Mutations in a minibinder against a Chloroflexota GCN5 family acetyltransferase

The target is a GCN5 family acetyltransferase from a Chloroflexota bacterium.

Target sequence: MTEITTNRLVLRKAITETEKNSLVSLLNDWDVARWLTNVPYPYTYNDLEDYLLISGSNELDLNIFINDQIIGRVGLTYDKEDNYYDLGYFLGKDFWSKGYATEASESLLNYALDNLDSPKIKSGYFIDNIRSGNTLKKLGFKEIGIKKWYSLANKKEMDLMLMVL

Starting binder sequence: MISEEARKEALAEIKEEIEELRQQAKDNGEINDEDYNELKNIYYAIANGDYGEEDRKKLKKIAAKLSDDIKTRYLEALIRLKGLVRQEQ

Predicted starting complex, target first:
């Protein structure tokens, strides 16, 4: 099972029932959910259970911990049809602006570059999410275009900036 | 109006994707007719707002038979379908 240790963080698959409830609380926050492409609001424990059916088979979809406290998730999801990995992440609101998203994502990206055969990596952010845009640019992603995407949380079509590493 | 039209377009797209992936899994020999029909029943449960724990258990069992690629894409599509249906009003 994949486990990555950074200067401040541990990224791992394993999650307890208490940690699941904590994740639900982090995601059931409008300021968090509104920026995620496929997260409904309100967000429920059953929503997380459905997501974990996917995550359970993906060794590159990891929980982020600091001092044994779960603070978010980061993952690479493979798209076989277009042959790329999509980088996605979130942090609970209390953990923003501390460099954790960059630290977690950089660590996972380095792991992927070391362990996968020349992976193509993409990501994206809703245009108005300046924080996410800045994080992706710091990681080396370049903007390549905009597409429309229906946001579950916002209940409307929004502009999604497509990014490539 | 524009938002509802966008929702309906997203809904139509995801329904088509789910059907294509289900057929692909059957054509690839990953699932038999019984599993195919069970996935179809789970799809309708989600579409009608009747999806529950029993459906999740069945879905997990059948998904274990799918290739990682089809499993990921199919389950992601079902999650999006559920989210889009939840907003029907």
């Amino acid at each position: 099972m994949t486990e990555i240790t950074t200067n401040r963080l541990v990224l791992r698959k394993a999650i307890t029932e208490t940690e699941k409830n904590s994740l639900v609380s982090l995601l059931n926050d409008w300021d968090v959910a509104r920026w995620l492409t496929n997260v409904p609001y309100p967000y429920t424990y059953n929503d997380l259970e459905d997501y974990l059916l996917i995550s359970g088979s993906n060794e590159l979809d990891l929980n982020i911990f600091i001092n044994d406290q779960i603070i978010g998730r980061v993952g690479l999801t493979y798209d076989k049809e277009d042959n790329y990995y999509d980088l996605g992440y979130f942090l609970g609101k209390d953990f923003w602006s501390k460099g954790y998203a960059t630290e977690a994502s950089e660590s996972l990206l380095n792991y992927a570059l070391d362990n996968l055969d020349s992976p193509k990596i993409k990501s994206g952010y809703f245009i108005d999410n300046i924080r996410s845009g800045n994080t992706l640019k710091k990681l080396g992603f370049k903007e390549i275009g905009i597409k429309k995407w229906y946001s579950l949380a916002n209940k409307k079509e929004m502009d999604l900036m497509l990014m490539v590493l | 109006m524009i938002s509802e039209e966008a929702r309906k377009e997203a809904l139509a797209e995801i329904k088509e994707e789910i059907e294509e992936l289900r057929q692909q899994a059957k054509d690839n020999g990953e699932i038999n007719d019984e599993d195919y029909n069970e996935l179809k029943n789970i799809y309708y449960a989600i579409a009608n707002g009747d999806y529950g724990e029993e459906d999740r258990k069945k879905l997990k069992k059948i998904a274990a038979k799918l290739s990682d690629d089809i499993k990921t894409r199919y389950l992601e599509a079902l999650i999006r379908l559920k989210g889009l249906v939840r907003q029907e009003q």

All structures and binding effects described here are computed, not measured.

In the first trial, the p.Leu84Pro variant is predicted to bind far worse than the starting design, the initial reference. Leu84, in binder helix 4, rests against target Tyr150 and Leu152, whereas the variant has no reliable bound arrangement. Proline lacks a backbone amide hydrogen and probably distorts the helix.

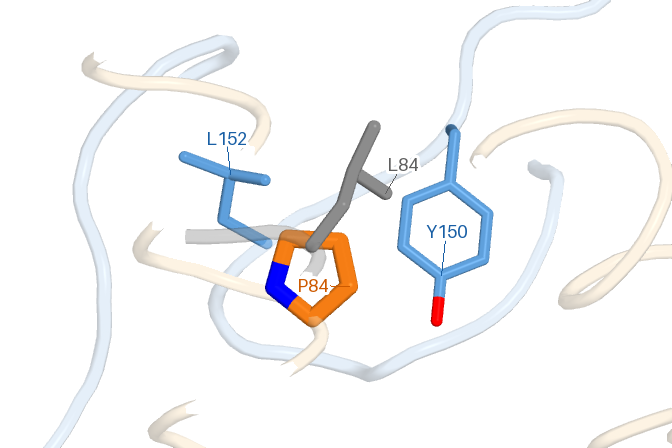
Position 84 in p.Leu84Pro beside target Tyr150 and Leu152, with the old side chain gray, the new one orange and target residues blue. In every panel, a dashed line is a polar contact in that particular model; the text goes by what most predictions agree on, which may be fewer bonds.

In trial 2, p.Met1Ser is a predicted gain for binding and becomes the reference. Neither residue at the binder's N-terminus touches the target consistently, so contacts do not explain the gain.

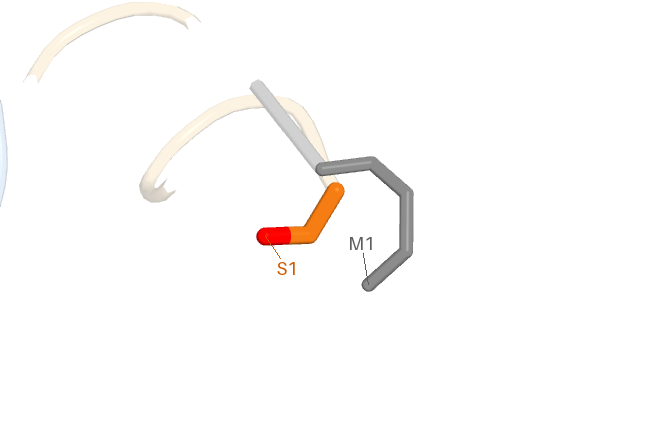
The p.Met1Ser site, with no target residue close enough to draw.

Judged against the reference, p.Lys60Asn/p.Ile79Ser/p.Lys82Asn/p.Arg86Gln confers greatly diminished predicted binding. In the reference, binder Lys60 lies against target Leu53, and Ile79 against target Asp50, Tyr51 and Ile54. Binder Lys82 forms salt bridges with target Asp47 and Asp50, and Arg86 with Asp47. No dependable complex emerges for the variant, plausibly because it sheds hydrophobic surface and complementary charge together.

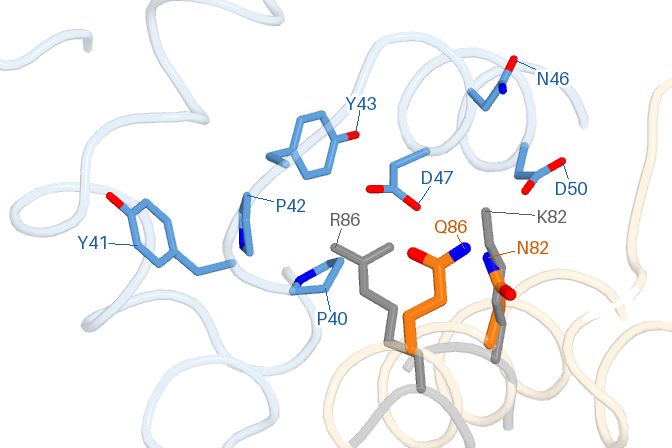
The p.Arg86Gln/p.Lys82Asn sites, overlaid on the earlier pose, near target Pro40, Pro42, Asp47 and Asp50.

Predicted binding after p.Glu9Arg is on par with that of the reference, which is retained. Glu9, in binder helix 1, lies near the like-charged target Glu157 without steady contact. Arginine forms a salt bridge there, but this pairing apparently adds little.

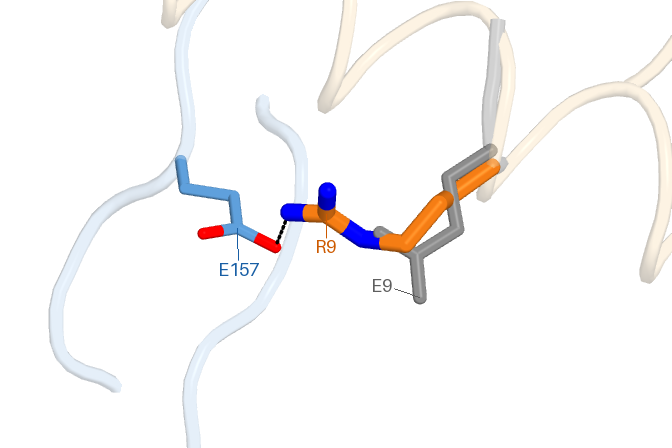
The p.Glu9Arg site beside target Glu157.

In trial 5, the p.Ser3Asp/p.Arg80Phe/p.Leu84Tyr/p.Gln87Asn variant shows improved predicted binding and becomes the reference. Binder Ser3 only grazes the target, whereas Asp3 rests on target Lys156. Binder Arg80 hydrogen-bonds to target Asn38 and the Tyr150 backbone and lies against Trp149; Phe80 trades those bonds for packing against Asn38, Trp149 and Leu152. Binder Tyr84 keeps leucine's partners, and Asn87 keeps glutamine's hydrogen bonds to target Tyr150 and the Leu152 backbone. Aromatic rings may suit this largely hydrophobic patch, although no mutation can be credited alone.

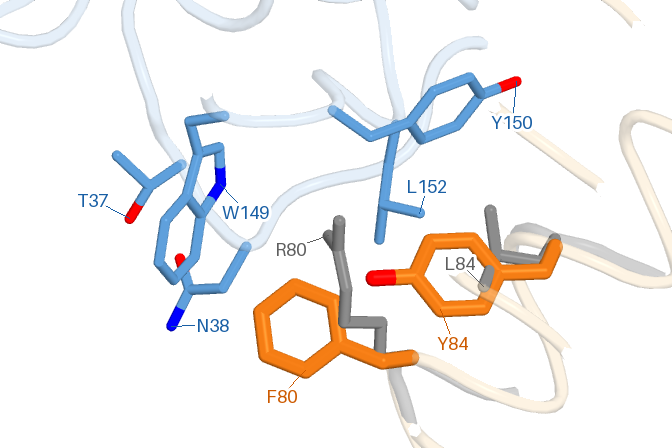
The p.Arg80Phe/p.Leu84Tyr sites with target Asn38, Trp149, Tyr150 and Leu152.

Next, p.Arg7Glu is a large predicted loss for binding. Both side chains lie against target Tyr150, but binder Asp3 loses target Lys156, Ala6 loses Glu157, and Arg56 loses its hydrogen bond to Asn46. Reversing the charge near target Glu157 may displace helix 1.

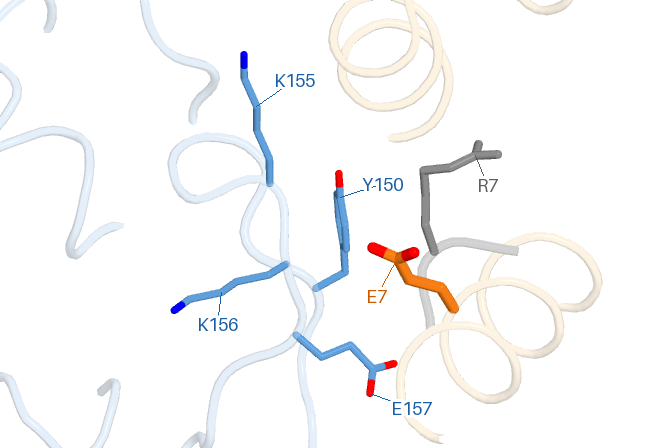
The p.Arg7Glu site, with the old binder overlaid on the new pose, near target Tyr150 and Glu157.

Relative to the reference, p.Arg56Gln confers sharply diminished predicted binding. Arg56, in binder helix 3, forms a salt bridge with target Asp50, hydrogen-bonds to the Asn46 backbone and packs against Asn46, Glu49 and Leu53. Glutamine retains only a hydrogen bond to Asp50, suggesting that this acidic surface needs arginine's reach and charge.

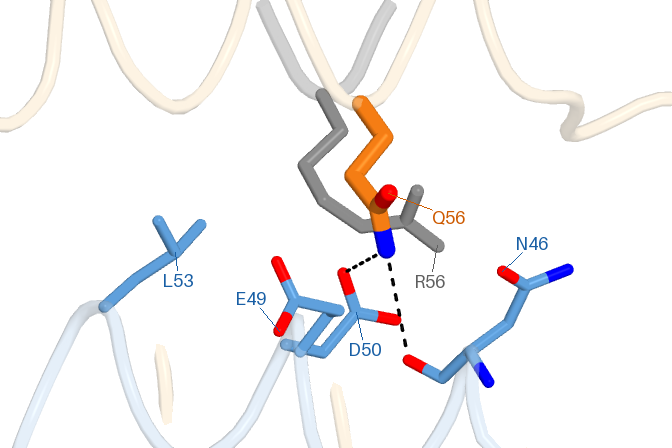
The p.Arg56Gln site with target Asn46, Glu49, Asp50 and Leu53.

Modelled binding after p.Arg56Val/p.Asp69Tyr/p.Lys71Tyr/p.Gly83Leu is far worse than that of the reference. Binder Val56 makes no steady contact, and binder Tyr51 and Leu59 lose target Asp50 and Leu53, respectively. The two new tyrosines add no partners. Binder Leu83 gains packing against target Pro40 and Leu152, which apparently cannot offset the losses.

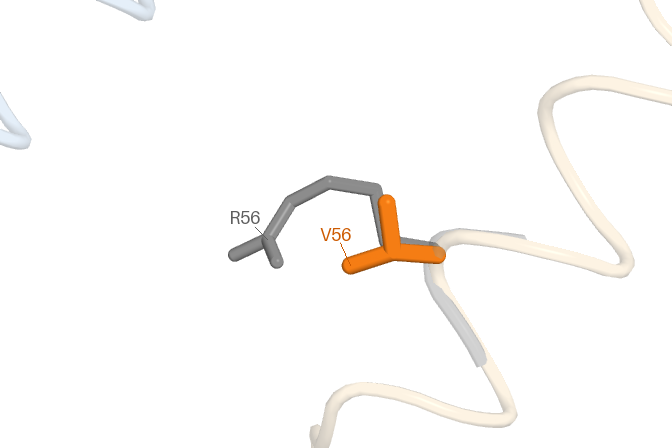
The p.Arg56Val site, with the old binder overlaid on the new pose and no target residue close enough to draw.

In trial 9, the p.Glu17Lys/p.Gly83Ala/p.Tyr84Leu/p.Asn87Gln variant shows impaired predicted binding. Binder position 17 stays out of contact, Ala83 settles against target Leu152, and the restored Leu84 and Gln87 keep the same partners. Binder Ile79 loses target Tyr51, while Phe80 exchanges Asn38 for Tyr150. The result is consistent with a preference for Tyr84 or Asn87 but isolates neither.

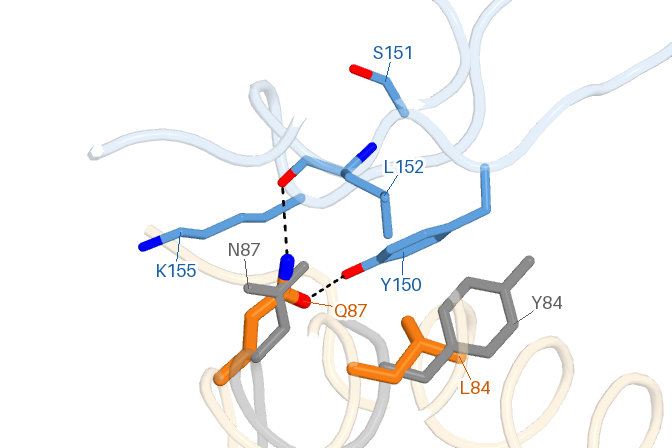
The p.Asn87Gln/p.Tyr84Leu sites with target Tyr150, Leu152 and Lys155.

The single mutation p.Glu53Leu is a large predicted loss for binding. Glu53, in binder helix 3, only brushes target Asn46, and leucine makes no steady contact. Elsewhere, binder Asp3, Ile79 and Phe80 each lose a partner while other contacts form. The local contacts do not explain so large an effect.

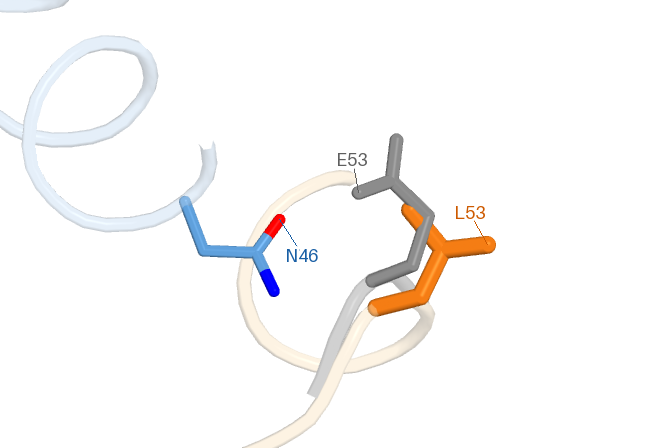
The p.Glu53Leu site near target Asn46.

Against the reference, p.Asp3Leu/p.Ala6Asn/p.Lys82Tyr/p.Asn87Lys confers much weaker predicted binding. The binder shifts, and its positions 3, 6 and 87 disengage from the target's Tyr150 to Glu157 segment. Binder Tyr82 merely grazes target Asp47, replacing lysine's salt bridges. Lys87 may also be repelled by target Lys155.

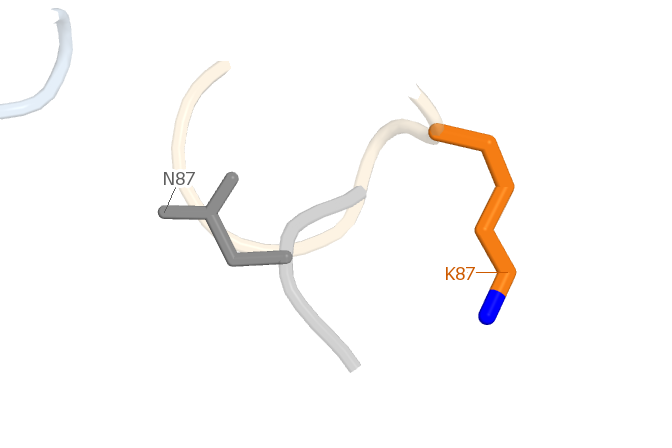
The p.Asn87Lys site, with the old binder overlaid on the new pose and no target residue close enough to draw.

Computed binding after p.Tyr51His/p.Arg56Asp/p.Leu59Phe/p.Lys82Arg falls far below that of the reference. Binder positions 51, 56 and 59 all lose steady contact with the target helix bearing Asp50 and Leu53. Binder Arg82 pairs with Asp50 but not Asp47. Aspartate at 56 probably adds repulsion from this acidic surface.

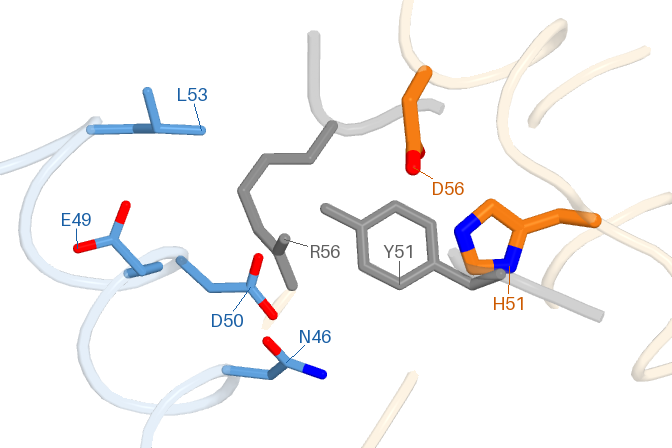
The p.Arg56Asp/p.Tyr51His sites near target Asn46, Glu49, Asp50 and Leu53.

In trial 13, the p.Lys71Asp variant is predicted to be severely impaired. Lys71, in binder helix 4, only skims target Leu53 and Ser57, yet the variant has no reliable bound arrangement. Such light contacts cannot explain this; aspartate's charge or low helix propensity may contribute.

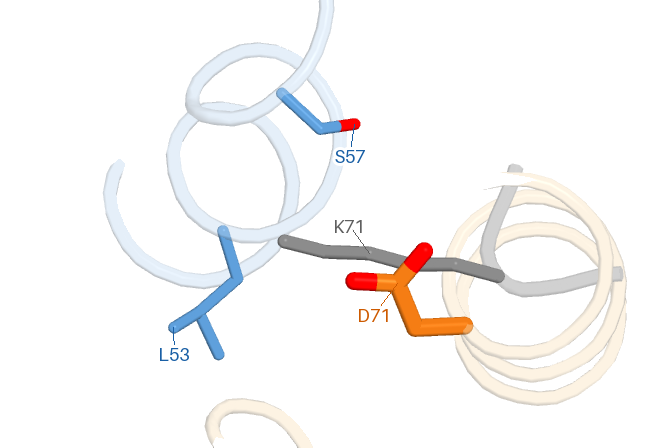
The p.Lys71Asp site near target Leu53 and Ser57.

The combination p.Ala6Glu/p.Arg7Gln/p.Asp69Asn/p.Glu76Asp is a large predicted loss for binding. Binder Glu6 places a negative charge beside target Glu157, where alanine had packed. Positions 7, 69 and 76 keep their partners, but binder Asp3 loses target Lys156. As in trial 6, a more negative helix 1 may be unfavorable.

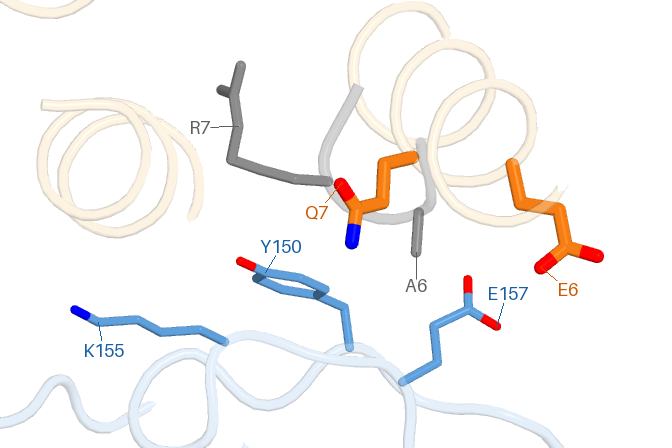
The p.Arg7Gln/p.Ala6Glu sites with target Tyr150, Lys155 and Glu157.

Compared with the reference, p.Asp3Glu/p.Arg56Asn/p.Lys60Phe/p.Glu76Ile confers greatly reduced predicted binding. Binder Glu3 loses target Lys156, Phe60 keeps target Leu53, and Ile76 remains marginal. Binder Asn56 only grazes target Asp50, and binder Tyr51 and Leu59 detach, again suggesting that Arg56 anchors this region.

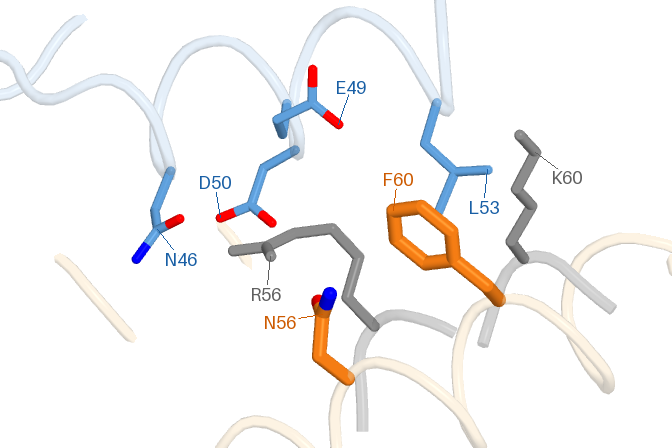
The p.Arg56Asn/p.Lys60Phe sites with target Asn46, Glu49, Asp50 and Leu53.

Predicted binding after p.Glu76Tyr/p.Ile79Pro/p.Phe80Asp/p.Asn87Asp is far worse than that of the reference. All four mutations lie in binder helix 4, and no dependable complex emerges. Proline probably disrupts the helix where Ile79 packed, Asp80 brings charge to target Trp149 and Leu152, and Asp87 lacks asparagine's side-chain hydrogen-bond donor.

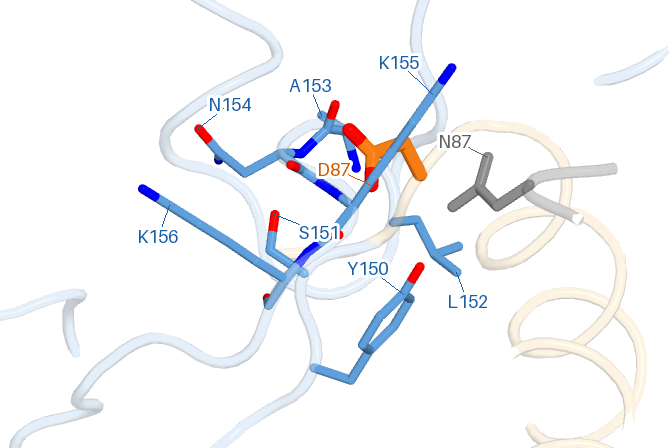
The p.Asn87Asp site, overlaid on the earlier pose, near target Tyr150, Leu152 and Lys155.

The best design overall comes from trial 5 and carries p.Met1Ser/p.Ser3Asp/p.Arg80Phe/p.Leu84Tyr/p.Gln87Asn. It is predicted to bind better than the starting design, with a confidently modelled interface.

Final binder sequence: SIDEEARKEALAEIKEEIEELRQQAKDNGEINDEDYNELKNIYYAIANGDYGEEDRKKLKKIAAKLSDDIKTRYLEALIFLKGYVRNEQ

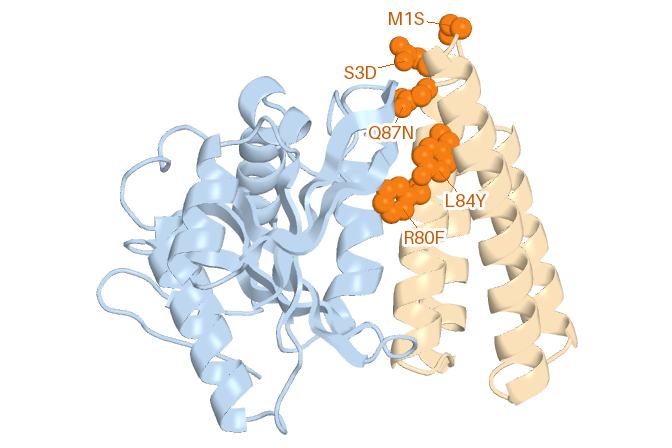
The final complex, with the target pale blue, the binder pale orange and side chains that differ from the start as orange spheres.

The predictions favor a binder that engages two target surfaces. At the acidic helix, they favor positive side chains: Arg56 above all, with Lys82 and Arg86, facing target Asp47 and Asp50. Alongside these, binder Tyr51 hydrogen-bonds to Asp50, and hydrophobic Leu59, Leu75 and Ile79 cover target Leu53 and Ile54. At the target's Trp149 to Glu157 segment, they favor aromatic Phe80 and Tyr84, hydrogen-bonding Asn87 and Asp3 as a set, together with Arg7 and a small Ala6. They disfavor proline in helix 4, shorter or uncharged residues at 56, and acidic residues at 7, 71 and possibly 6. Lightly contacting positions also need care, since leucine at binder position 53 is predicted to be costly.